The target was a sigma-70 family RNA polymerase sigma factor from a Planctomycetales bacterium.

Target sequence: METTSLSLLRRVRNPLDEAAWGRLVDLYAPFLHAWGRNAGLSDSDAADLVQEVLRVLVKKLPEFEYDPSKSFRSWLKTVTVNRAKNFHRAAANRPTVGVDSAIVHAAAVESEVDLFAEEEYRTFITKRLLELVKDEFKEDDWRAFQMQMFDEQPASRVAQELGISVNSAYLAKSRVLQRIREEAEELLE

Starting minibinder sequence: MNLEGLSPEERRRAIYRDRYRRAKRAYRASGGNEYKKQSYETYYILYLRYVKGLSEEEALRRLLRSR

Predicted complex (target, then binder):
């Protein structure tokens, strides 16, 4: 399946598109760190896990062929869990209370509270996209979106405050929502 | 944390409450670390959804509302 526009995942296949890679890292580095912490890794081990996973992504994403029957979430989970095993194995060689066995077991037990579970992943990535997409819009367009969407102001109030037409306030909200949906489609499925 | 005897739904709530509390504490202790901020805010949304029963949209509004 091919699209007429380049998604973030397709853009990162081009090594000259540093902005796309930067956005992928900005979206996912905090997510992976949080996952590692939830799996029982220390702050430093979670940071090392993030670097290990990102290193794999740098190598694999240029060769990644998007398959609609496979999700980026599922693929990223596989990479992350596999790299996390190295930290569990290293911890197992230390004289510590059986934390290493519990970490491996907890990480292997997929539950509804796992950050790679559909709802948790969606929540994290959606929140992050809202923050990162903001930079793509003029200040007034983003303010019109924010005032309508998050401050629950009617378009008439927004138009009055921003000195624009009511139709322009509505269109600004629609453009932002459409951009978010376009970016999210491949990342969340 | 003791999850023994809890229904699946009660267990999920207990885990999200605990993760939110821990993420908030870690963020405050860090003096504003960006990764800990992202974790804190995400677990706040998940707390609002699964412990307080808000929809995803309302939880996002509560987090992102300007003051």
């Amino acid at each position: 399946m091919e699209t007429t526009s380049l998604s973030l995942l397709r853009r990162v296949r081009n090594p000259l598109d540093e902005a796309a890679w930067g956005r992928l890292v900005d979206l996912y580095a905090p997510f992976l760190h949080a996952w590692g912490r939830n799996a029982g890794l220390s702050d430093s081990d979670a940071a090392d896990l993030v670097q290990e996973v990102l290193r794999v992504l740098v190598k694999k994403l240029p060769e990644f062929e998007y398959d609609p029957s496979k999700s980026f979430r599922s693929w990223l989970k596989t990479v992350t869990v596999n790299r996390a095993k190295n930290f569990h194995r290293a911890a197992a060689n230390r004289p510590t209370v059986g934390v290493d066995s519990a970490i491996v077991h907890a990480a292997a037990v997929e539950s509804e509270v796992d950050l790679f579970a559909e709802e948790e992943y969606r929540t994290f990535i959606t929140k992050r996209l809202l923050e990162l997409v903001k930079d793509e819009f003029k200040e007034d367009d983003w303010r019109a979106f924010q005032m309508q969407m998050f401050d629950e102001q009617p378009a008439s109030r927004v138009a009055q405050e921003l000195g624009i037409s009511v139709n322009s306030a509505y269109l600004a909200k629609s453009r932002v929502l459409q951009r978010i949906r376009e970016e999210a489609e491949e990342l969340l499925e | 944390m003791n999850l023994e005897g809890l229904s699946p739904e009660e267990r999920r709530r207990a885990i999200y409450r605990d993760r939110y509390r821990r993420a908030k504490r870690a963020y405050r202790a860090s003096g504003g670390n960006e990764y800990k901020k992202q974790s804190y805010e995400t677990y706040y949304i998940l707390y609002l959804r699964y412990v307080k029963g808000l929809s995803e949209e309302e939880a996002l509004r509560r987090l992102l509302r300007s003051r």

All structures and effects below were computed, and none was confirmed by experiment.

## Mutant 1: L60I

The predicted binding call for L60I was a gain. In binder helix 3, leucine and isoleucine alike only grazed target L130 and F150, so local contacts did not explain it. Elsewhere, binder Y43 gained packing on target E120 and binder L46 on target E119, perhaps through a small shift in fit. L60I was carried forward.

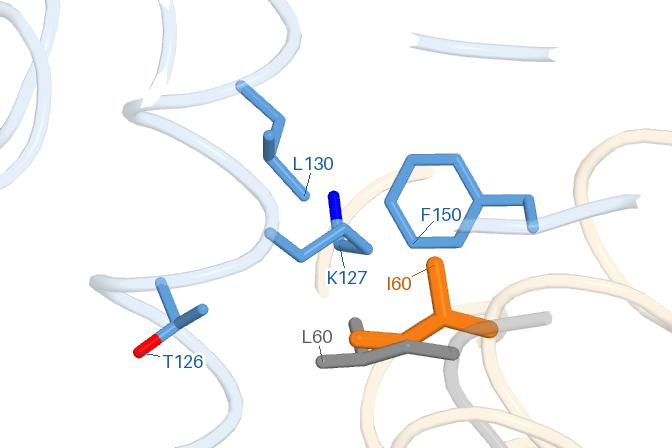
L60I with target T126, K127, L130 and F150, showing the old side chain in gray, the new one in orange and target residues in blue. The close-ups each come from a single predicted structure, whose polar contacts are dashed; a bond that most other predictions lack is treated as absent in the text.

## Mutant 2: I45A

I45A was predicted to strongly disfavor complex formation. In binder helix 2, I45 had rested against target T123 and K127, and with alanine the binder could not be placed reliably. A methyl group was probably too small to cover that stretch of target helix. I45 was kept.

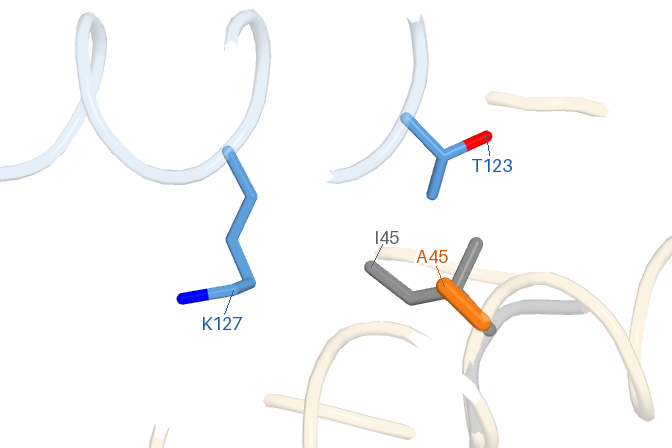
I45A laid onto the earlier design's pose, with target T123 and K127.

## Mutant 3: Y35W

Set against the best design so far, Y35W was far superior in predicted binding. The tyrosine in binder helix 2 had lain against target A29, P30 and H33. Tryptophan kept those contacts and also reached target V50, suggesting that its larger ring covered this mostly nonpolar patch better. Y35W was carried forward.

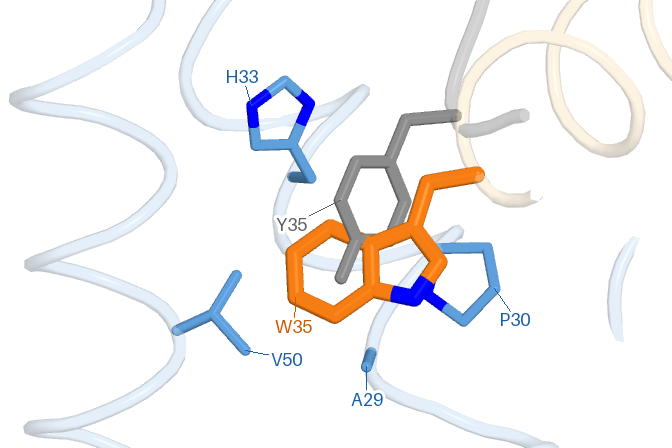
Y35W with target A29, P30, H33 and V50.

## Mutant 4: E41S

With E41S in place, the binder was predicted to underperform the best design so far. E41, in binder helix 2, had formed a salt bridge with target K127 while sitting near the like-charged target E131. Serine still touched and hydrogen-bonded to the lysine, but losing the charge pair apparently outweighed any relief from repulsion. E41 stayed.

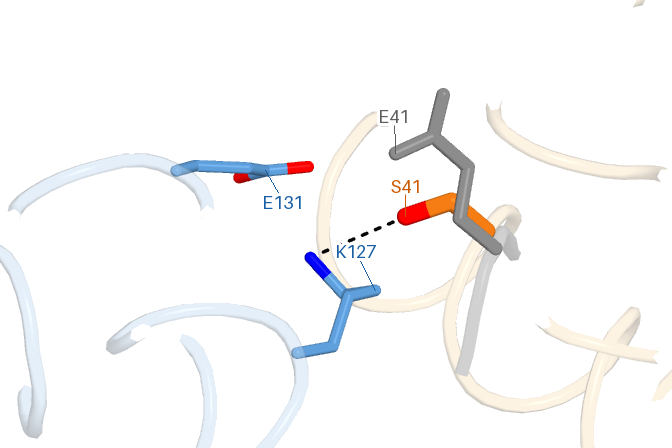
E41S with target K127 and E131.

## Mutant 5: K36S/T42F

K36S/T42F, placed in the best design so far, left predicted binding about where it was. In binder helix 2, S36 gave up the salt bridge to target D43. T42 had touched target T123 and F124, whereas phenylalanine spread over target F31, L115, E120 and F124. The added packing may have offset the lost bridge, though neither mutation was tested alone. Neither was kept.

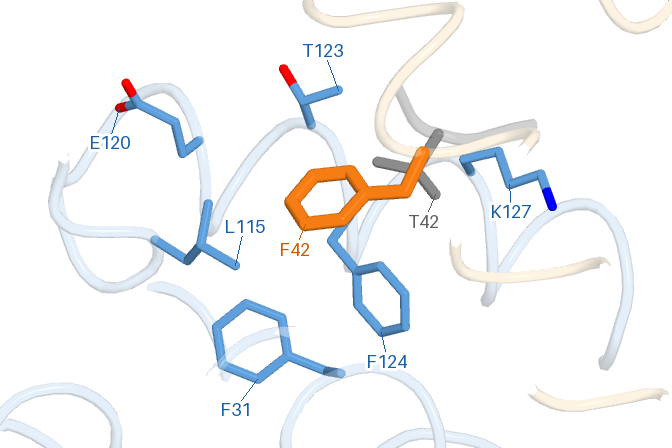
T42F with target F31, L115, E120, T123 and F124.

## Mutant 6: K36M/Q38K

The computed binding call for K36M/Q38K was a large loss. In binder helix 2, M36 traded the salt bridge with target D43 for packing on target A34 and R37. Binder Q38 had hydrogen-bonded to target K127, while lysine paired with target E131 but brought positive charge close to target K127 and R128. Both that repulsion and the lost bridge could have contributed. The pair was dropped.

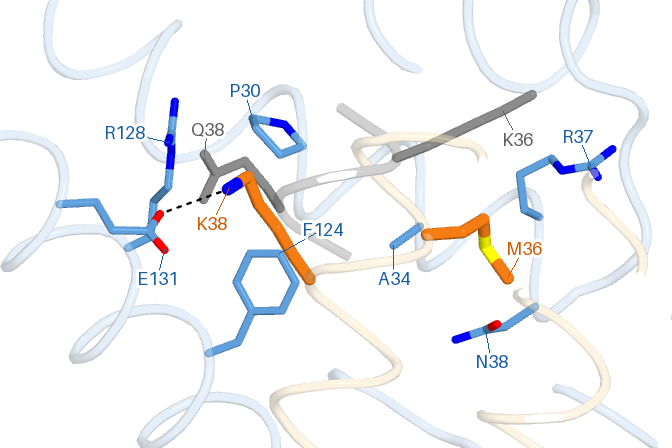
K36M/Q38K with target P30, A34, R37, F124, R128 and E131.

## Mutant 7: R61L

R61L was predicted to leave complex formation essentially unaffected. In binder helix 3, R61 had packed against target F150, hydrogen-bonded to its backbone and paired with target E152. Leucine retained only the packing, suggesting that the polar contacts added little net benefit. R61 was kept.

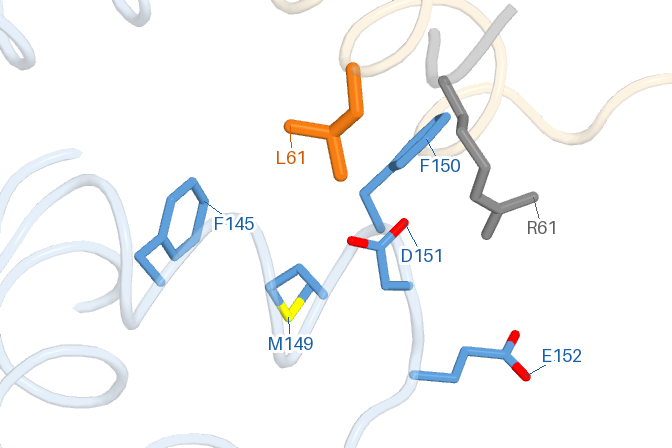
R61L with target M149, F150, D151 and E152.

## Mutant 8: Q38E

Compared with the best design so far, Q38E was indistinguishable in modelled binding. Both side chains reached from binder helix 2 to target P30 and R128. Glutamate replaced the hydrogen bond to target K127 with salt bridges to target K127 and R128, but repulsion from target E131 may have cancelled the benefit. Q38 stayed.

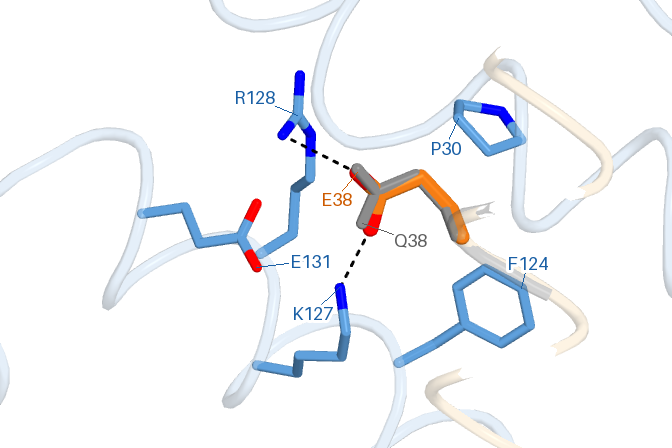
Q38E with target P30, K127, R128 and E131.

## Mutant 9: Y43V

With Y43V, the binder fell short of the best design so far in predicted binding. Y43, in binder helix 2, had hydrogen-bonded to target N38 and E120 and leaned on the latter. Valine made no lasting target contact, presumably because it lacked both the reach and the hydroxyl. Y43 was retained.

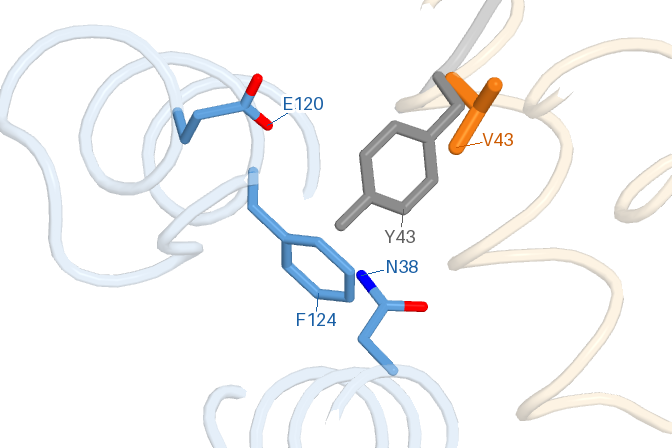
Y43V with target N38, E120 and F124.

## Mutant 10: T42S/R49Q

T42S/R49Q, introduced into the best design so far, shifted predicted binding favorably. In binder helix 2, S42 kept threonine's contact with target F124 but not with target T123. Binder R49 had paired with target E119 while lying near the positive target R122, and glutamine merely brushed target T123.

Target E119 instead gained a salt bridge with binder R12, plus a hydrogen bond and packing from binder Y16. Reduced repulsion and these new helix 1 contacts may explain the gain, but neither mutation could be credited alone. Both were carried forward.

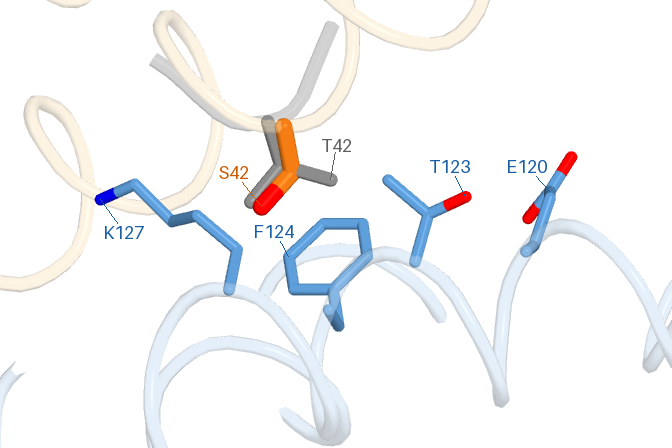
T42S with target E120, T123, F124 and K127.

## Mutant 11: K36H/L46R

For K36H/L46R, the predicted binding call was a large loss, and no dependable bound arrangement emerged. In binder helix 2, K36 had paired with target D43, and L46 had nestled against target E119, E120 and T123. Despite the acidic neighbors, arginine may have fitted poorly where leucine had packed, although histidine could also have cost the salt bridge. Neither was kept.

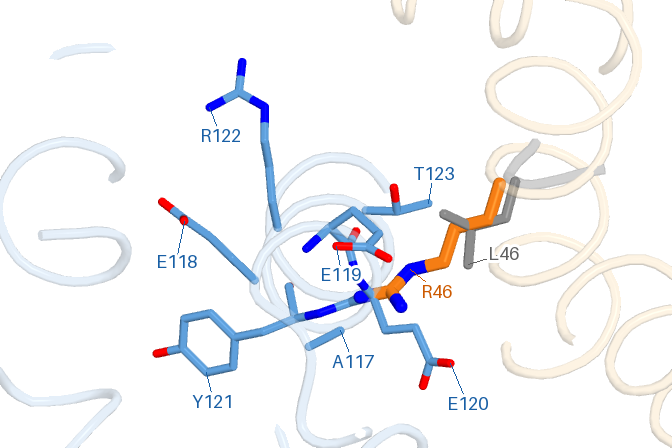
L46R laid onto the earlier design's pose, with target E119, E120, R122 and T123.

## Mutant 12: R12F

R12F was expected to disfavor complex formation severely. R12, in binder helix 1, had formed a salt bridge with target E119, which phenylalanine could not supply. That loss was a plausible cause, but the mutant's placement was too uncertain to reveal new contacts. R12 stayed.

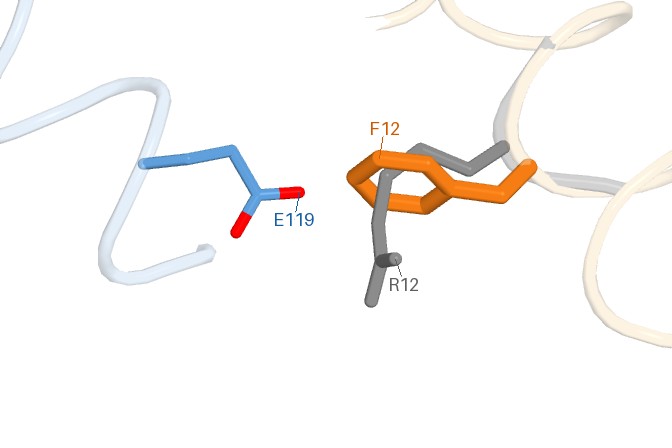
R12F laid onto the earlier design's pose, with target E119.

## Mutant 13: Y16K

Set against the best design so far, Y16K was far inferior in computed binding. In binder helix 1, Y16 had packed against and hydrogen-bonded to target E119 and E120. Lysine gave no trustworthy complex, suggesting that a complementary charge could not replace the ring and its hydroxyl. Y16 was kept.

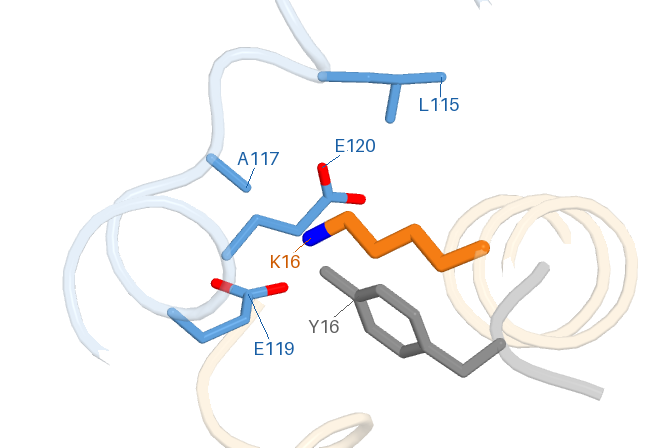
Y16K laid onto the earlier design's pose, with target L115, A117, E119 and E120.

## Mutant 14: E56K/L63A

With E56K/L63A in place, the binder was predicted to bind less well than the best design so far. In binder helix 3, the charge reversal switched the salt bridge at position 56 from target R122 to target E119, and A63 lost leucine's packing on target K127. Binder R12 and Y16 also lost their contacts with target E119, possibly displaced by the new lysine. Either mutation could have been responsible, and both were dropped.

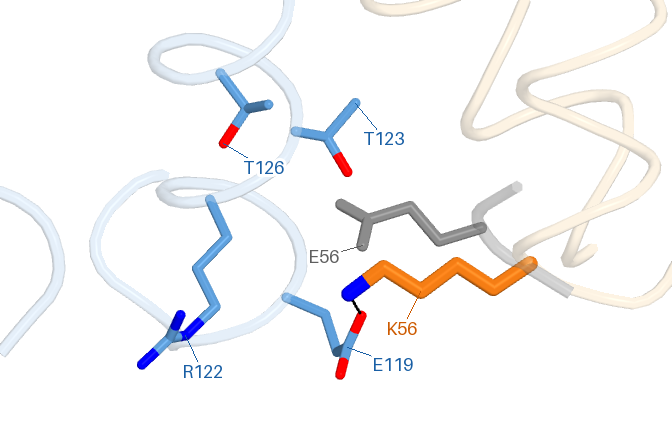
E56K with target E119, R122, T123 and T126.

## Mutant 15: E41Y/E56V

E41Y/E56V, placed in the best design so far, shifted predicted binding sharply for the worse. Binder E41 in helix 2 had paired with target K127, and binder E56 in helix 3 with target R122. Neither replacement could form a salt bridge, and the binder's position became uncertain. The result agreed with E41S in pointing to a useful charge at position 41, but the two effects were not separated. Both glutamates stayed.

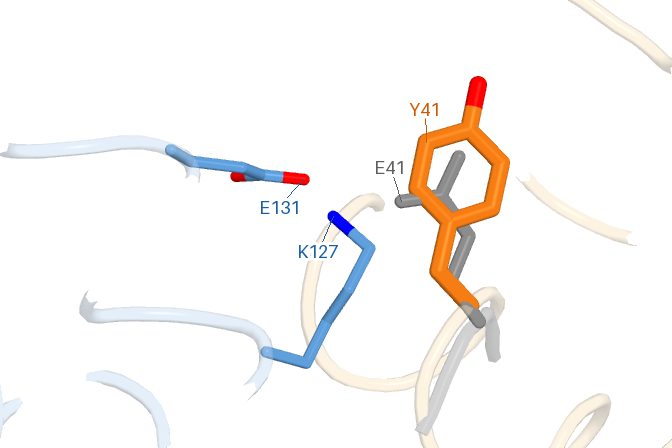
E41Y with target K127 and E131.

## Mutant 16: L63F

The modelled binding call for L63F was no appreciable change. Phenylalanine in binder helix 3 lay against target K127 just as leucine had, so the larger ring apparently found nothing more to grip. L63 was retained.

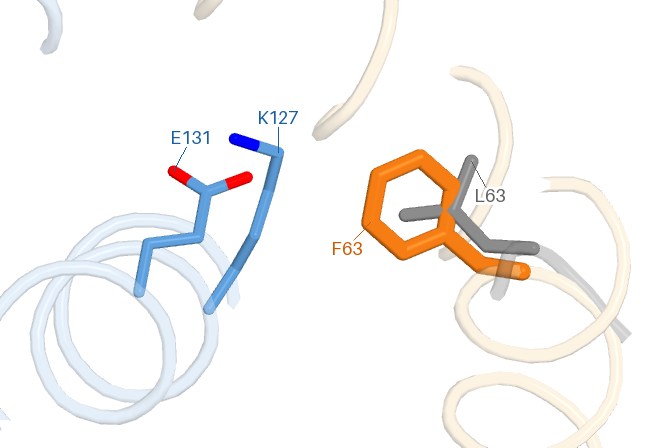
L63F with target K127 and E131.

## Mutant 17: E56W

E56W was predicted to have little effect on complex formation. In binder helix 3, it exchanged the salt bridge with target R122 for packing against target T126, L130 and F150. The largely nonpolar contact probably made up for the lost charge pair. E56W was not carried forward.

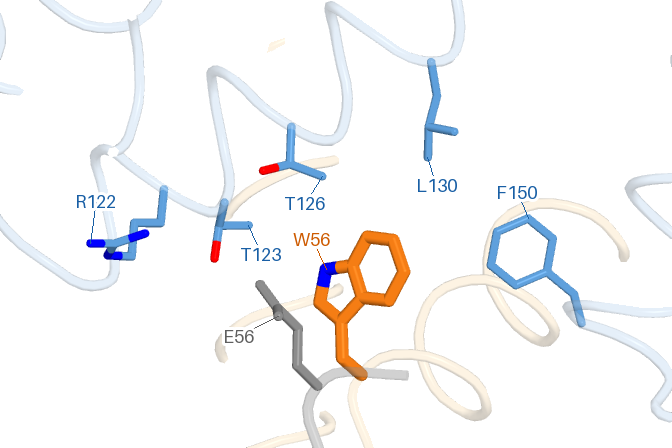
E56W with target R122, T126, L130 and F150.

## The resulting design

The best design overall was Y35W/T42S/R49Q/L60I. Its predicted binding was far better than that of the start, and its interface was modelled with confidence.

Final sequence: MNLEGLSPEERRRAIYRDRYRRAKRAYRASGGNEWKKQSYESYYILYLQYVKGLSEEEAIRRLLRSR

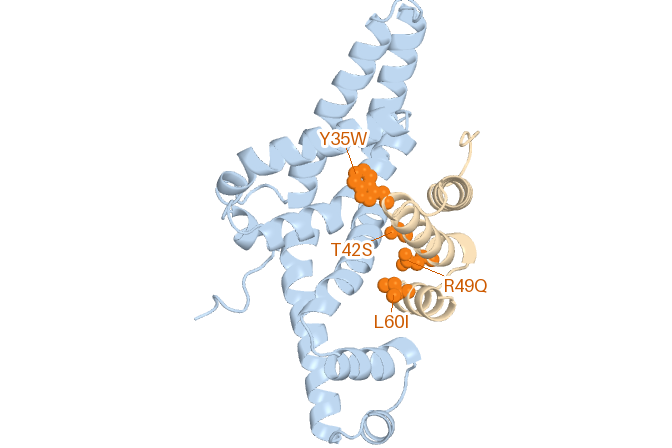
The whole final complex, with the target in pale blue, the binder in pale orange and the side chains that differ from the start as orange spheres.

## What the predictions favored

Binder helix 2 carried much of the interface. The predictions favored tryptophan at position 35 over target A29, P30, H33 and V50, and a substantial nonpolar side chain at 45 against target T123 and K127. They also favored an acid at binder position 41 facing target K127, and tyrosine at 43 reaching target N38 and E120. A small S42 and a neutral Q49 in the binder were favored as a pair.

In binder helix 1, the predictions favored arginine at 12 and tyrosine at 16 against the acidic patch of target E119 and E120. In binder helix 3, isoleucine was preferred to leucine at 60, while other positions were more tolerant: 56 accepted glutamate or tryptophan, 61 arginine or leucine, and 63 leucine or phenylalanine.

The binder changes to avoid, by these predictions, were shrinking positions 41, 43 or 45, replacing the charge at 12 with a ring, and replacing the ring at 16 with a charge. New positive residues at 38, 46 and 56 also warranted caution, although each was tried only alongside another mutation.